Client: My target is a bacterial CopZ zinc binding domain-containing protein, possibly just one domain of it: MNGEADMRNETMFKTCPMCAMNWGTRVDFLHDRTLKLNGYQADFDDLDSGLFLFTHTVDGCCTTMAIRVRDFIDLYSGDKFEQRKTGTEECPGYCLHRDRLEPCGARCECAFVREIIQIILNFPKIPA

The starting design is a 64-residue minibinder: QAKLSKKQERIARRAIRRLKKHGYENLYPFVDKKGDLHIVNENIGDMNIKQLKDFMRKYFKEYQ

Predicted structure:
Amino acid sequence: MNGEADMRNETMFKTCPMCAMNWGTRVDFLHDRTLKLNGYQADFDDLDSGLFLFTHTVDGCCTTMAIRVRDFIDLYSGDKFEQRKTGTEECPGYCLHRDRLEPCGARCECAFVREIIQIILNFPKIPA
Amino acid sequence: QAKLSKKQERIARRAIRRLKKHGYENLYPFVDKKGDLHIVNENIGDMNIKQLKDFMRKYFKEYQ
């Protein structure tokens, strides 16, 4: 505890590094029709530190932002597995390719990430 | 994911060194399916070399 009960800063959930657009909360981010999850970069040494890649598709910006898996962990509350299946016959190999966002049925240490990807892809967008 | 060429490794090392001088950490180079070099970081996102040069020109004081 550092005795800084009020040094808390109102930190934006994400700011676009090129156009400086701000999303104050994760919900605002996930609801935004201009953002598309188009990639996942796995970190097999620390799965929580893997990156989801979101492209900001607006006029004057088409920058892809990176956000850590750990910022989405609570979206999934189901089973988690500890065994690495990458490289085995059970593994379809999706986590080895950033653009493969398919669901995976393997009982793998990565399975929870594959579930989170589906939750993000199906997240409701704010109507036009 | 393709391996970096020796030229791309040199380019990536230079870019990463410069980014580290400006406080960026955990910088990951990779080469996409088209053979283009990218640098990935949570704060800057995923940038190819052209985008990264534009970013540095816009935000790094020594380029202004």

How does it sit?

Consultant: Every structure and outcome here is computed, with nothing measured in the lab. The binder's third strand pairs with a target strand through a backbone hydrogen bond from Asp46 to target Thr64. Binder Met47 rests against the target's Pro17 and Met18 loop. From the binder's second helix, Phe55 also meets Met18, while Lys58 and Tyr59 hydrogen-bond to its backbone. Binder Phe30 lies against target Arg98, and binder Lys33, Glu42 and Asp46 form salt bridges with target Asp99, Arg68 and Arg98, respectively. This is our first template, meaning the best design so far, against which each step is judged.

Client: Binder Glu42 pairs with target Arg68 and makes a backbone hydrogen bond to Lys14, but sits near the target's like-charged Asp71. True or false: E42Q would cost some binding.

Consultant: True, binding is predicted to drop, so Glu42 stays. The variant has no reliable modelled placement. Glutamine is similar in size but neutral, so the salt bridge probably outweighs any repulsion from Asp71.

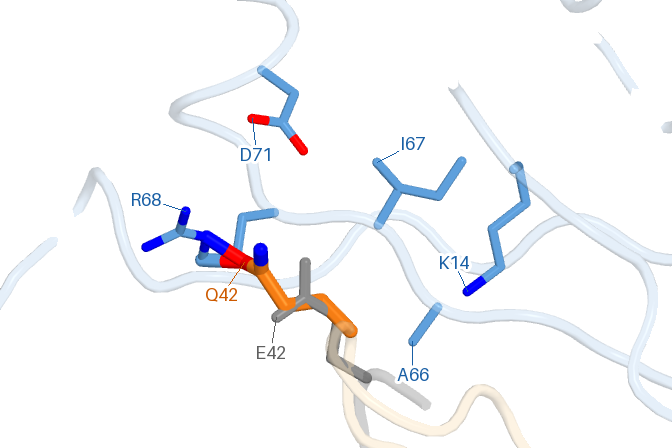
E42Q, with the old side chain in gray, the new one in orange, and target Lys14, Ala66, Ile67, Arg68 and Asp71 in blue. Only one of the repeated predictions is pictured each time, with dashes for its possible hydrogen bonds; the discussion ignores those that don't recur across predictions.

Client: Next door in the binder's loop, Asn43 only grazes target Lys14 and Pro17. Does N43E leave binding unchanged?

Consultant: No, predicted binding goes up, and N43E enters the template. Glu43 merely brushes Pro17, so contacts don't explain the gain. A negative charge may suit the surroundings of Lys14, though no salt bridge appears.

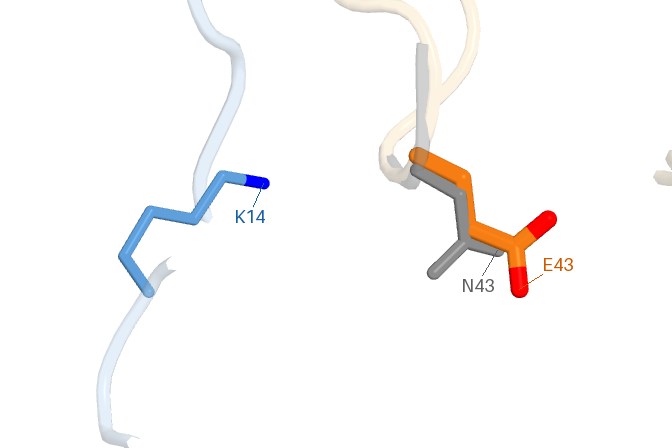
N43E beside target Lys14.

Client: Arg57, in the binder's second helix, has no lasting contact with the target. Is the R57K variant a weaker or stronger partner?

Consultant: Apparently neither, by the predictions, and the template keeps Arg57. Lysine also stays clear of the target and preserves the charge, so presumably little changes.

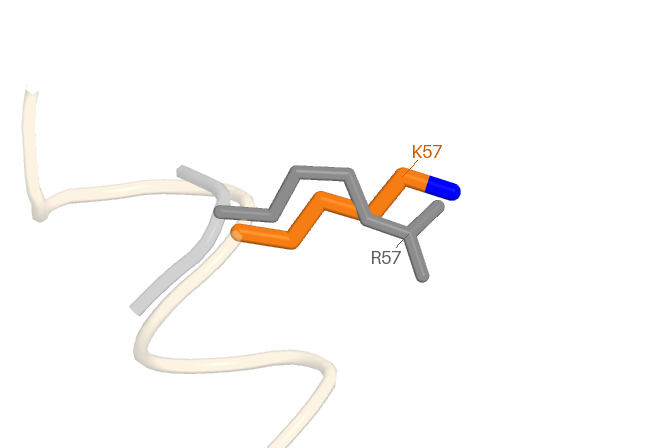
R57K, with no target residue near enough to draw.

Client: Back to binder Glu43 and its faint contact with target Pro17. True or false: E43F would cost some binding.

Consultant: True, modelled binding falls, and Glu43 remains. Phenylalanine skims Pro17 just as lightly. The substitution likely gives up a useful charge and leaves a hydrophobic ring with little to cover it.

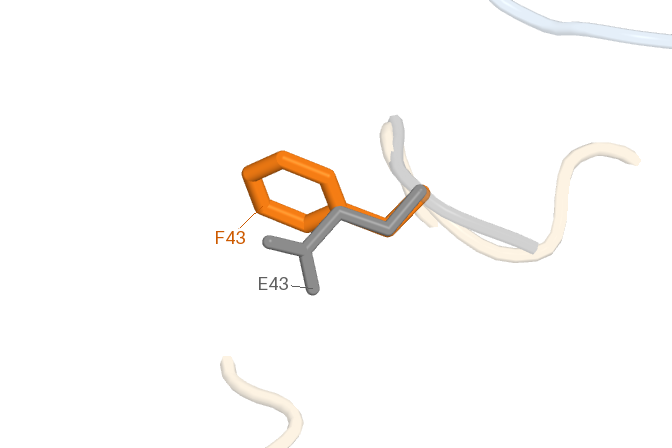
E43F, with no target residue within drawing range.

Client: Ile44, in the same binder loop, lightly touches target Pro17 and Thr64. Does I44V leave binding unchanged?

Consultant: No, predicted binding goes down sharply, so Ile44 stays. The variant cannot be placed on the target with confidence. Such light contacts hardly explain the cost of losing one carbon; perhaps isoleucine shapes the loop leading into the pairing strand.

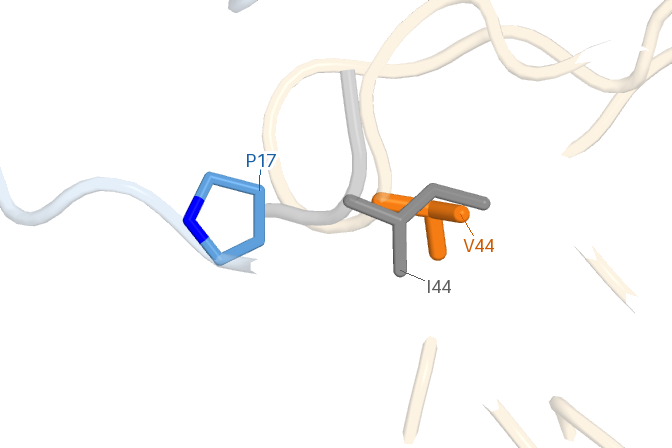
I44V laid onto the template's pose, with target Pro17.

Client: Phe30, on the binder's first strand, lies against target Arg98. Is the F30E variant a weaker or stronger partner?

Consultant: Weaker, the predictions suggest, and Phe30 is kept. Glu30 settles against target Gln41 instead of pairing with Arg98, while binder His38 gains a hydrogen bond to that arginine. An aromatic face seems to serve better here than an opposite charge, plausibly by lying against arginine's flat, positive end.

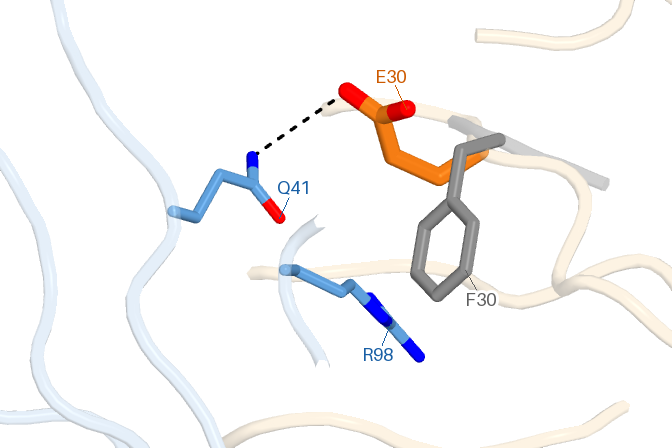
F30E with target Gln41 and Arg98.

Client: Binder Asp46 pairs with the backbone of target Thr64, rests against that residue, and forms a salt bridge with target Arg98. True or false: D46M would cost some binding.

Consultant: False; it is predicted to gain binding, and D46M joins the template. Met46 keeps both Thr64 contacts. The salt bridge goes, while binder Gln1 picks up a hydrogen bond to Arg98. Methionine generally suits a strand better than aspartate and is easier to bury, which may more than repay the lost charge pair.

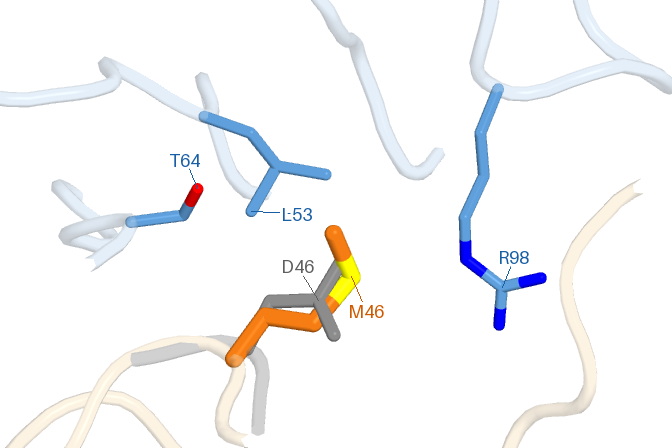
D46M with target Leu53, Thr64 and Arg98.

Client: Asp54, in the binder's second helix, makes no consistent target contact. Does D54R leave binding unchanged?

Consultant: No, computed binding goes up, and D54R is carried forward. Arg54 reaches target Met18 and hydrogen-bonds to the backbone of target Gly60. Those contacts need not be the cause, since simply removing aspartate, a negatively charged and poor helix former, could help.

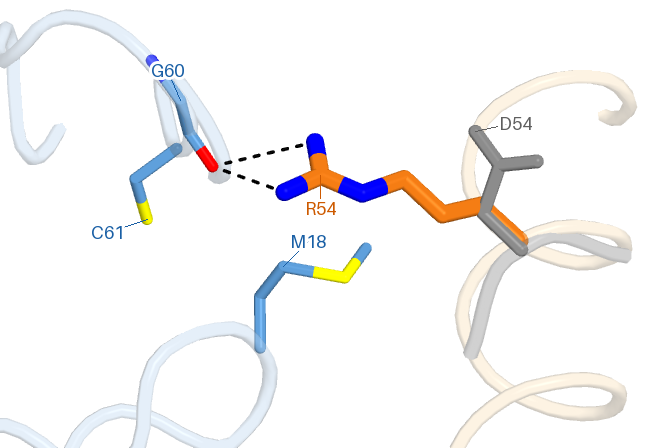
D54R with target Met18, Gly60 and Cys61.

Client: Binder Met47 nestles against target Pro17 and Met18. Is the M47V variant a weaker or stronger partner?

Consultant: Much weaker, it appears from the predictions, so Met47 stays. No dependable bound arrangement emerges. Valine is hydrophobic and comfortable in strands, but probably too short to cover both target residues.

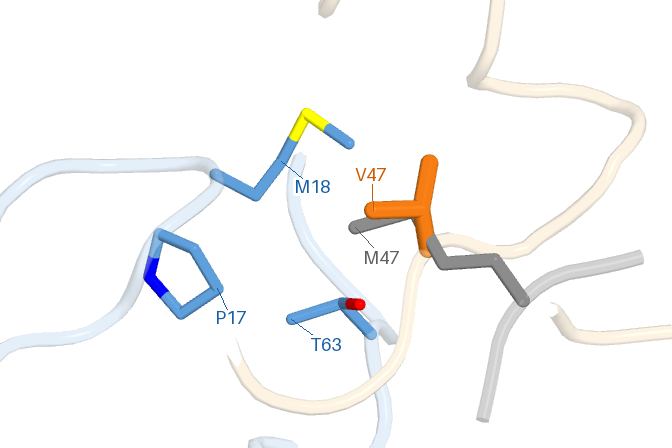
M47V with target Pro17, Met18 and Thr63.

Client: Gly45, just before the binder's third strand, makes glancing contact with target Thr64, Met65 and Ala66. True or false: G45I would cost some binding.

Consultant: True, the predicted loss is large, and Gly45 remains. The variant's position on the target is uncertain. A branched side chain may crowd the target strand, or the loop may need backbone angles that glycine adopts most easily.

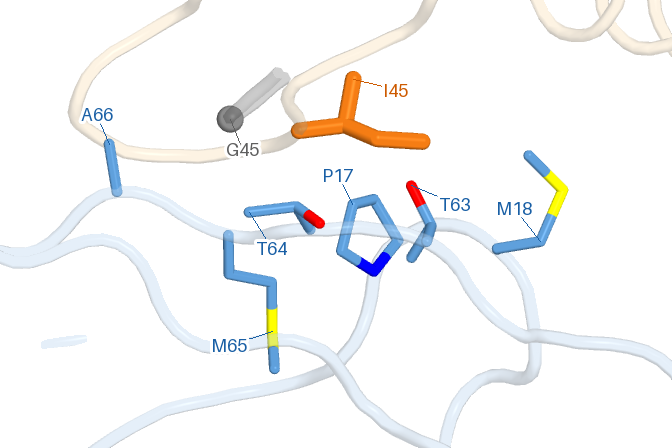
G45I with target Pro17, Met18, Thr63, Thr64, Met65 and Ala66.

Client: Tyr28, on the binder's first strand, only skims target Gln41, Leu51 and Arg98. Does Y28Q leave binding unchanged?

Consultant: No, binding is expected to rise, and the template takes Y28Q. Gln28 hydrogen-bonds to target Gln41. An amide can both donate and accept hydrogen bonds, and one well-placed polar contact is apparently worth more here than a loosely seated ring.

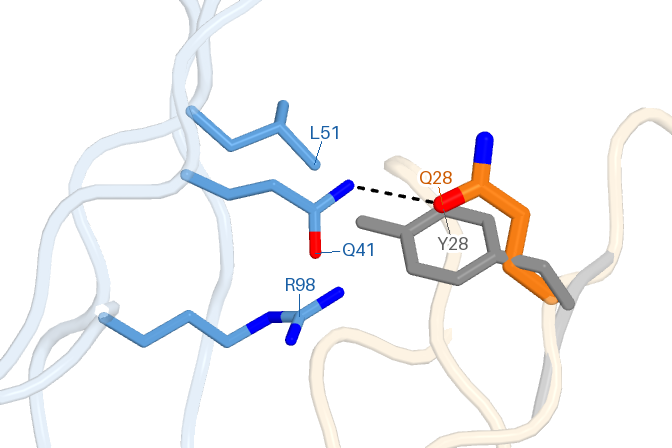
Y28Q with target Gln41, Leu51 and Arg98.

Client: This step returns to binder Ile44, at the fringe of target Pro17 and Thr64. Is the I44Y variant a weaker or stronger partner?

Consultant: Far weaker in the predictions, so Ile44 is retained. Again there is no trustworthy placement. With both a smaller and a larger residue faring badly, the loop may depend on isoleucine's particular shape.

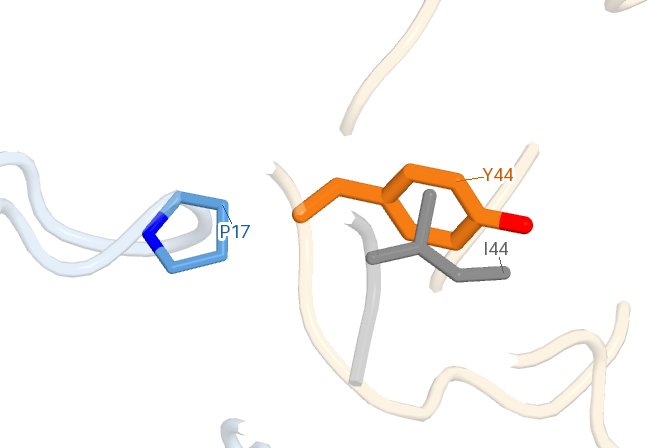
I44Y beside target Pro17.

Client: Binder Met47 covers target Pro17 and Met18, and glutamine has a similar reach. True or false: M47Q would cost some binding.

Consultant: True, a great deal of predicted binding is lost, and Met47 stays. Gln47 still meets Met18 and hydrogen-bonds to target Thr63, but gives up the packing against Pro17. Binder Gln51 and Arg54 lose the template's hydrogen bonds to the backbones of target Cys62 and Cys61, and binder Tyr59 switches its bond from Met18 to Pro17. Taken with valine, this suggests the site needs both length and a nonpolar surface.

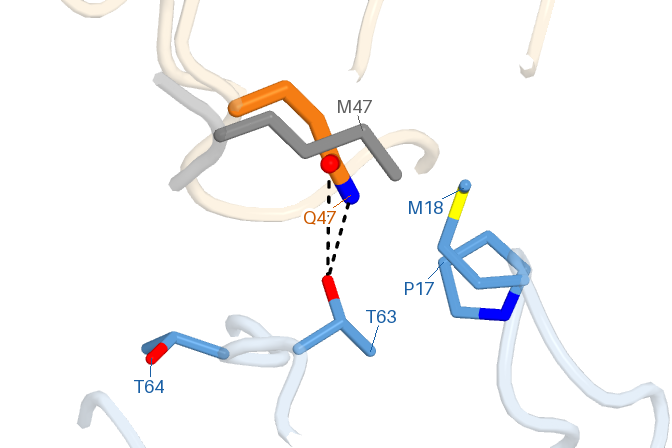
M47Q with target Pro17, Met18, Thr63 and Thr64.

Client: In the template, binder Arg54 leans on target Met18 and hydrogen-bonds to the backbones of Gly60 and Cys61. Does R54L leave binding unchanged?

Consultant: Yes, essentially unchanged as modelled, and the template keeps Arg54. Leu54 has no persistent target contact, so arginine's bonds look dispensable. The earlier gain may owe more to replacing aspartate with a helix-friendly residue.

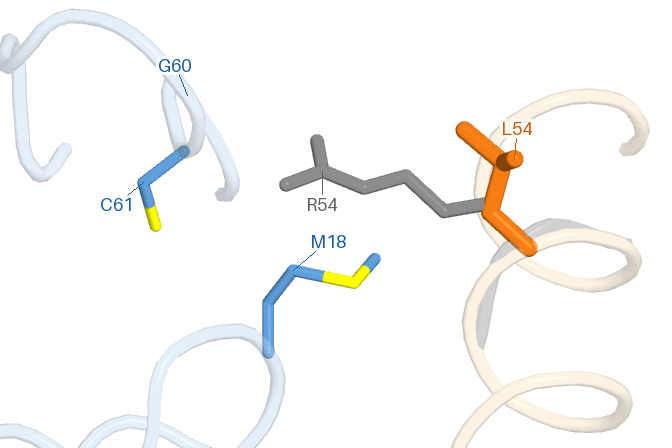
R54L with target Met18, Gly60 and Cys61.

Client: Its helix neighbor, Phe55, now presses against target Pro17 and Met18. Is the F55L variant a weaker or stronger partner?

Consultant: Weaker, going by the predictions, so Phe55 remains. Leucine only just reaches those two residues, and binder Gln51 loses its hydrogen bond to the backbone of target Cys62. The larger ring probably fills this space and helps seat the helix.

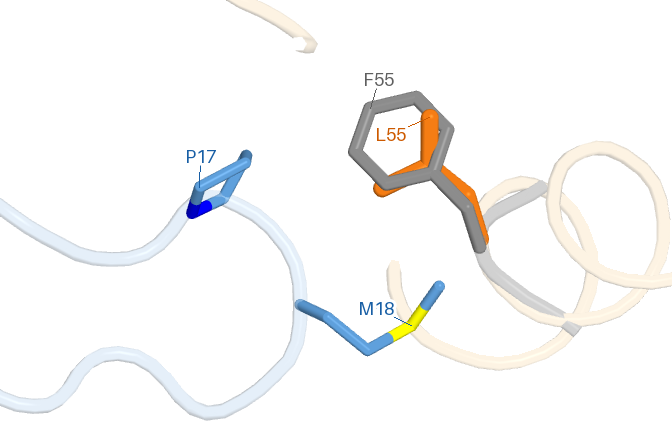
F55L with target Pro17 and Met18.

Client: Binder Phe30 still rests on target Arg98. True or false: F30Y would cost some binding.

Consultant: False; predicted binding is retained, though without a gain the template keeps Phe30. Tyrosine lies against Arg98 too, supporting the idea that the ring is what counts and the hydroxyl adds little.

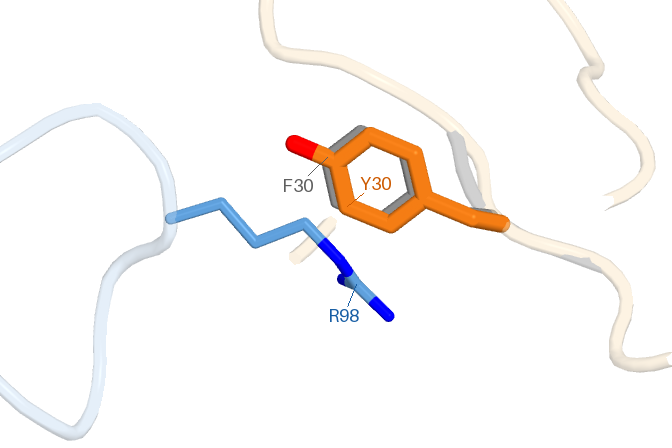
F30Y beside target Arg98.

Client: Asp36, on the binder's second strand, has no stable contact with the target. Does D36N leave binding unchanged?

Consultant: Yes, computed binding is about the same, and Asp36 stays. Asparagine doesn't engage the target either, so this charge seems unimportant to the interface.

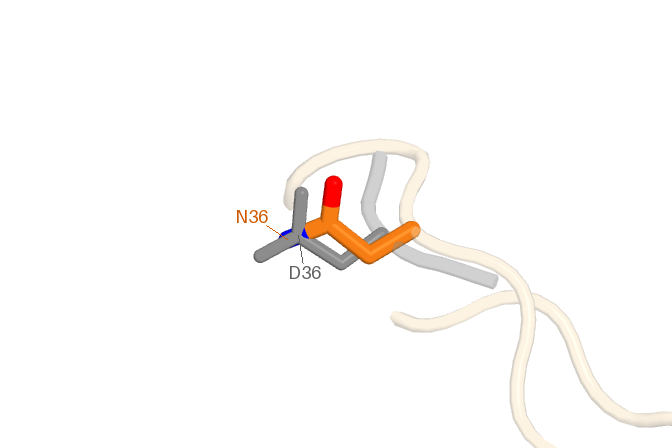
D36N, with no target residue close enough to show.

Client: Binder Glu43 lightly brushes target Pro17. Is the E43D variant a weaker or stronger partner?

Consultant: Apparently neither, as modelled, so Glu43 is kept. Aspartate makes the same slight contact. The two acids perform alike while asparagine and phenylalanine trail glutamate, which points to charge mattering more than length.

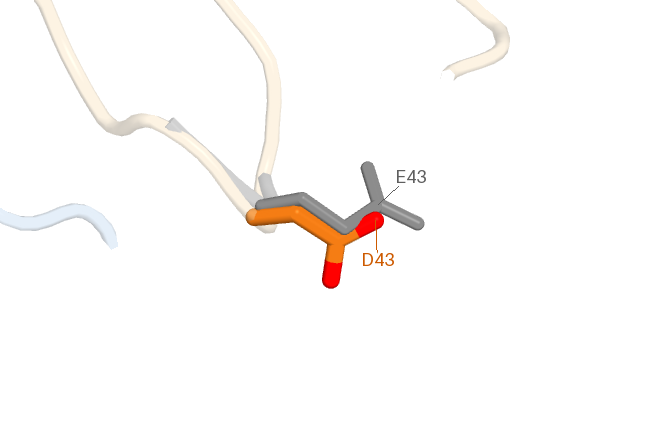
E43D, with no target residue near enough to appear.

Client: Which design comes out best overall?

Consultant: The template carrying Y28Q, N43E, D46M and D54R. It is predicted to bind far better than the start, with a confidently modelled interface. Its sequence is: QAKLSKKQERIARRAIRRLKKHGYENLQPFVDKKGDLHIVNEEIGMMNIKQLKRFMRKYFKEYQ

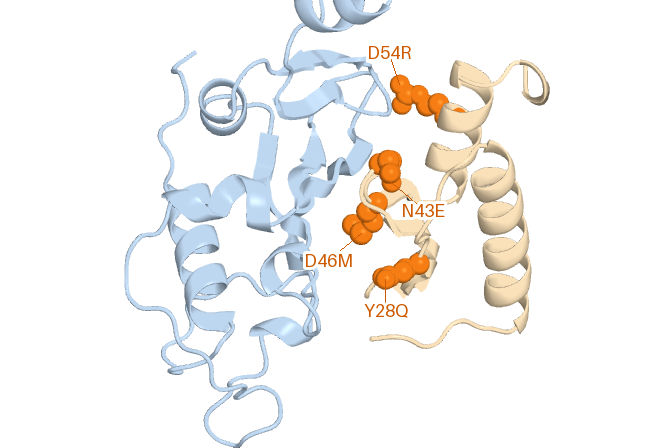
The whole final complex, with the target in pale blue, the binder in pale orange, and side chains that differ from the start as orange spheres.

Client: So what does this target want from a binder?

Consultant: The predictions favor generous nonpolar cover for target Pro17 and Met18: a long methionine at binder position 47 and a phenylalanine at 55. Shorter residues do worse at both, as does polar glutamine at 47. Binder Gln51, Lys58 and Tyr59 add hydrogen bonds to the target backbone, and Lys33 pairs with target Asp99, though no substitution tests those four.

Along the target strand, they favor backbone pairing with Thr64, using methionine over aspartate at binder position 46. Keep the binder's Ile44 and Gly45 leading into it. Their contacts are slight, yet every replacement tried brings a large predicted loss.

Around that core, they favor binder Glu42 opposite target Arg68, an acid at binder position 43, glutamine at 28 facing target Gln41, and an aromatic ring at 30 against target Arg98. At binder position 54, arginine and leucine serve about equally. Avoid aspartate there, glutamate at 30, and loss of the negative charge at 42 or 43.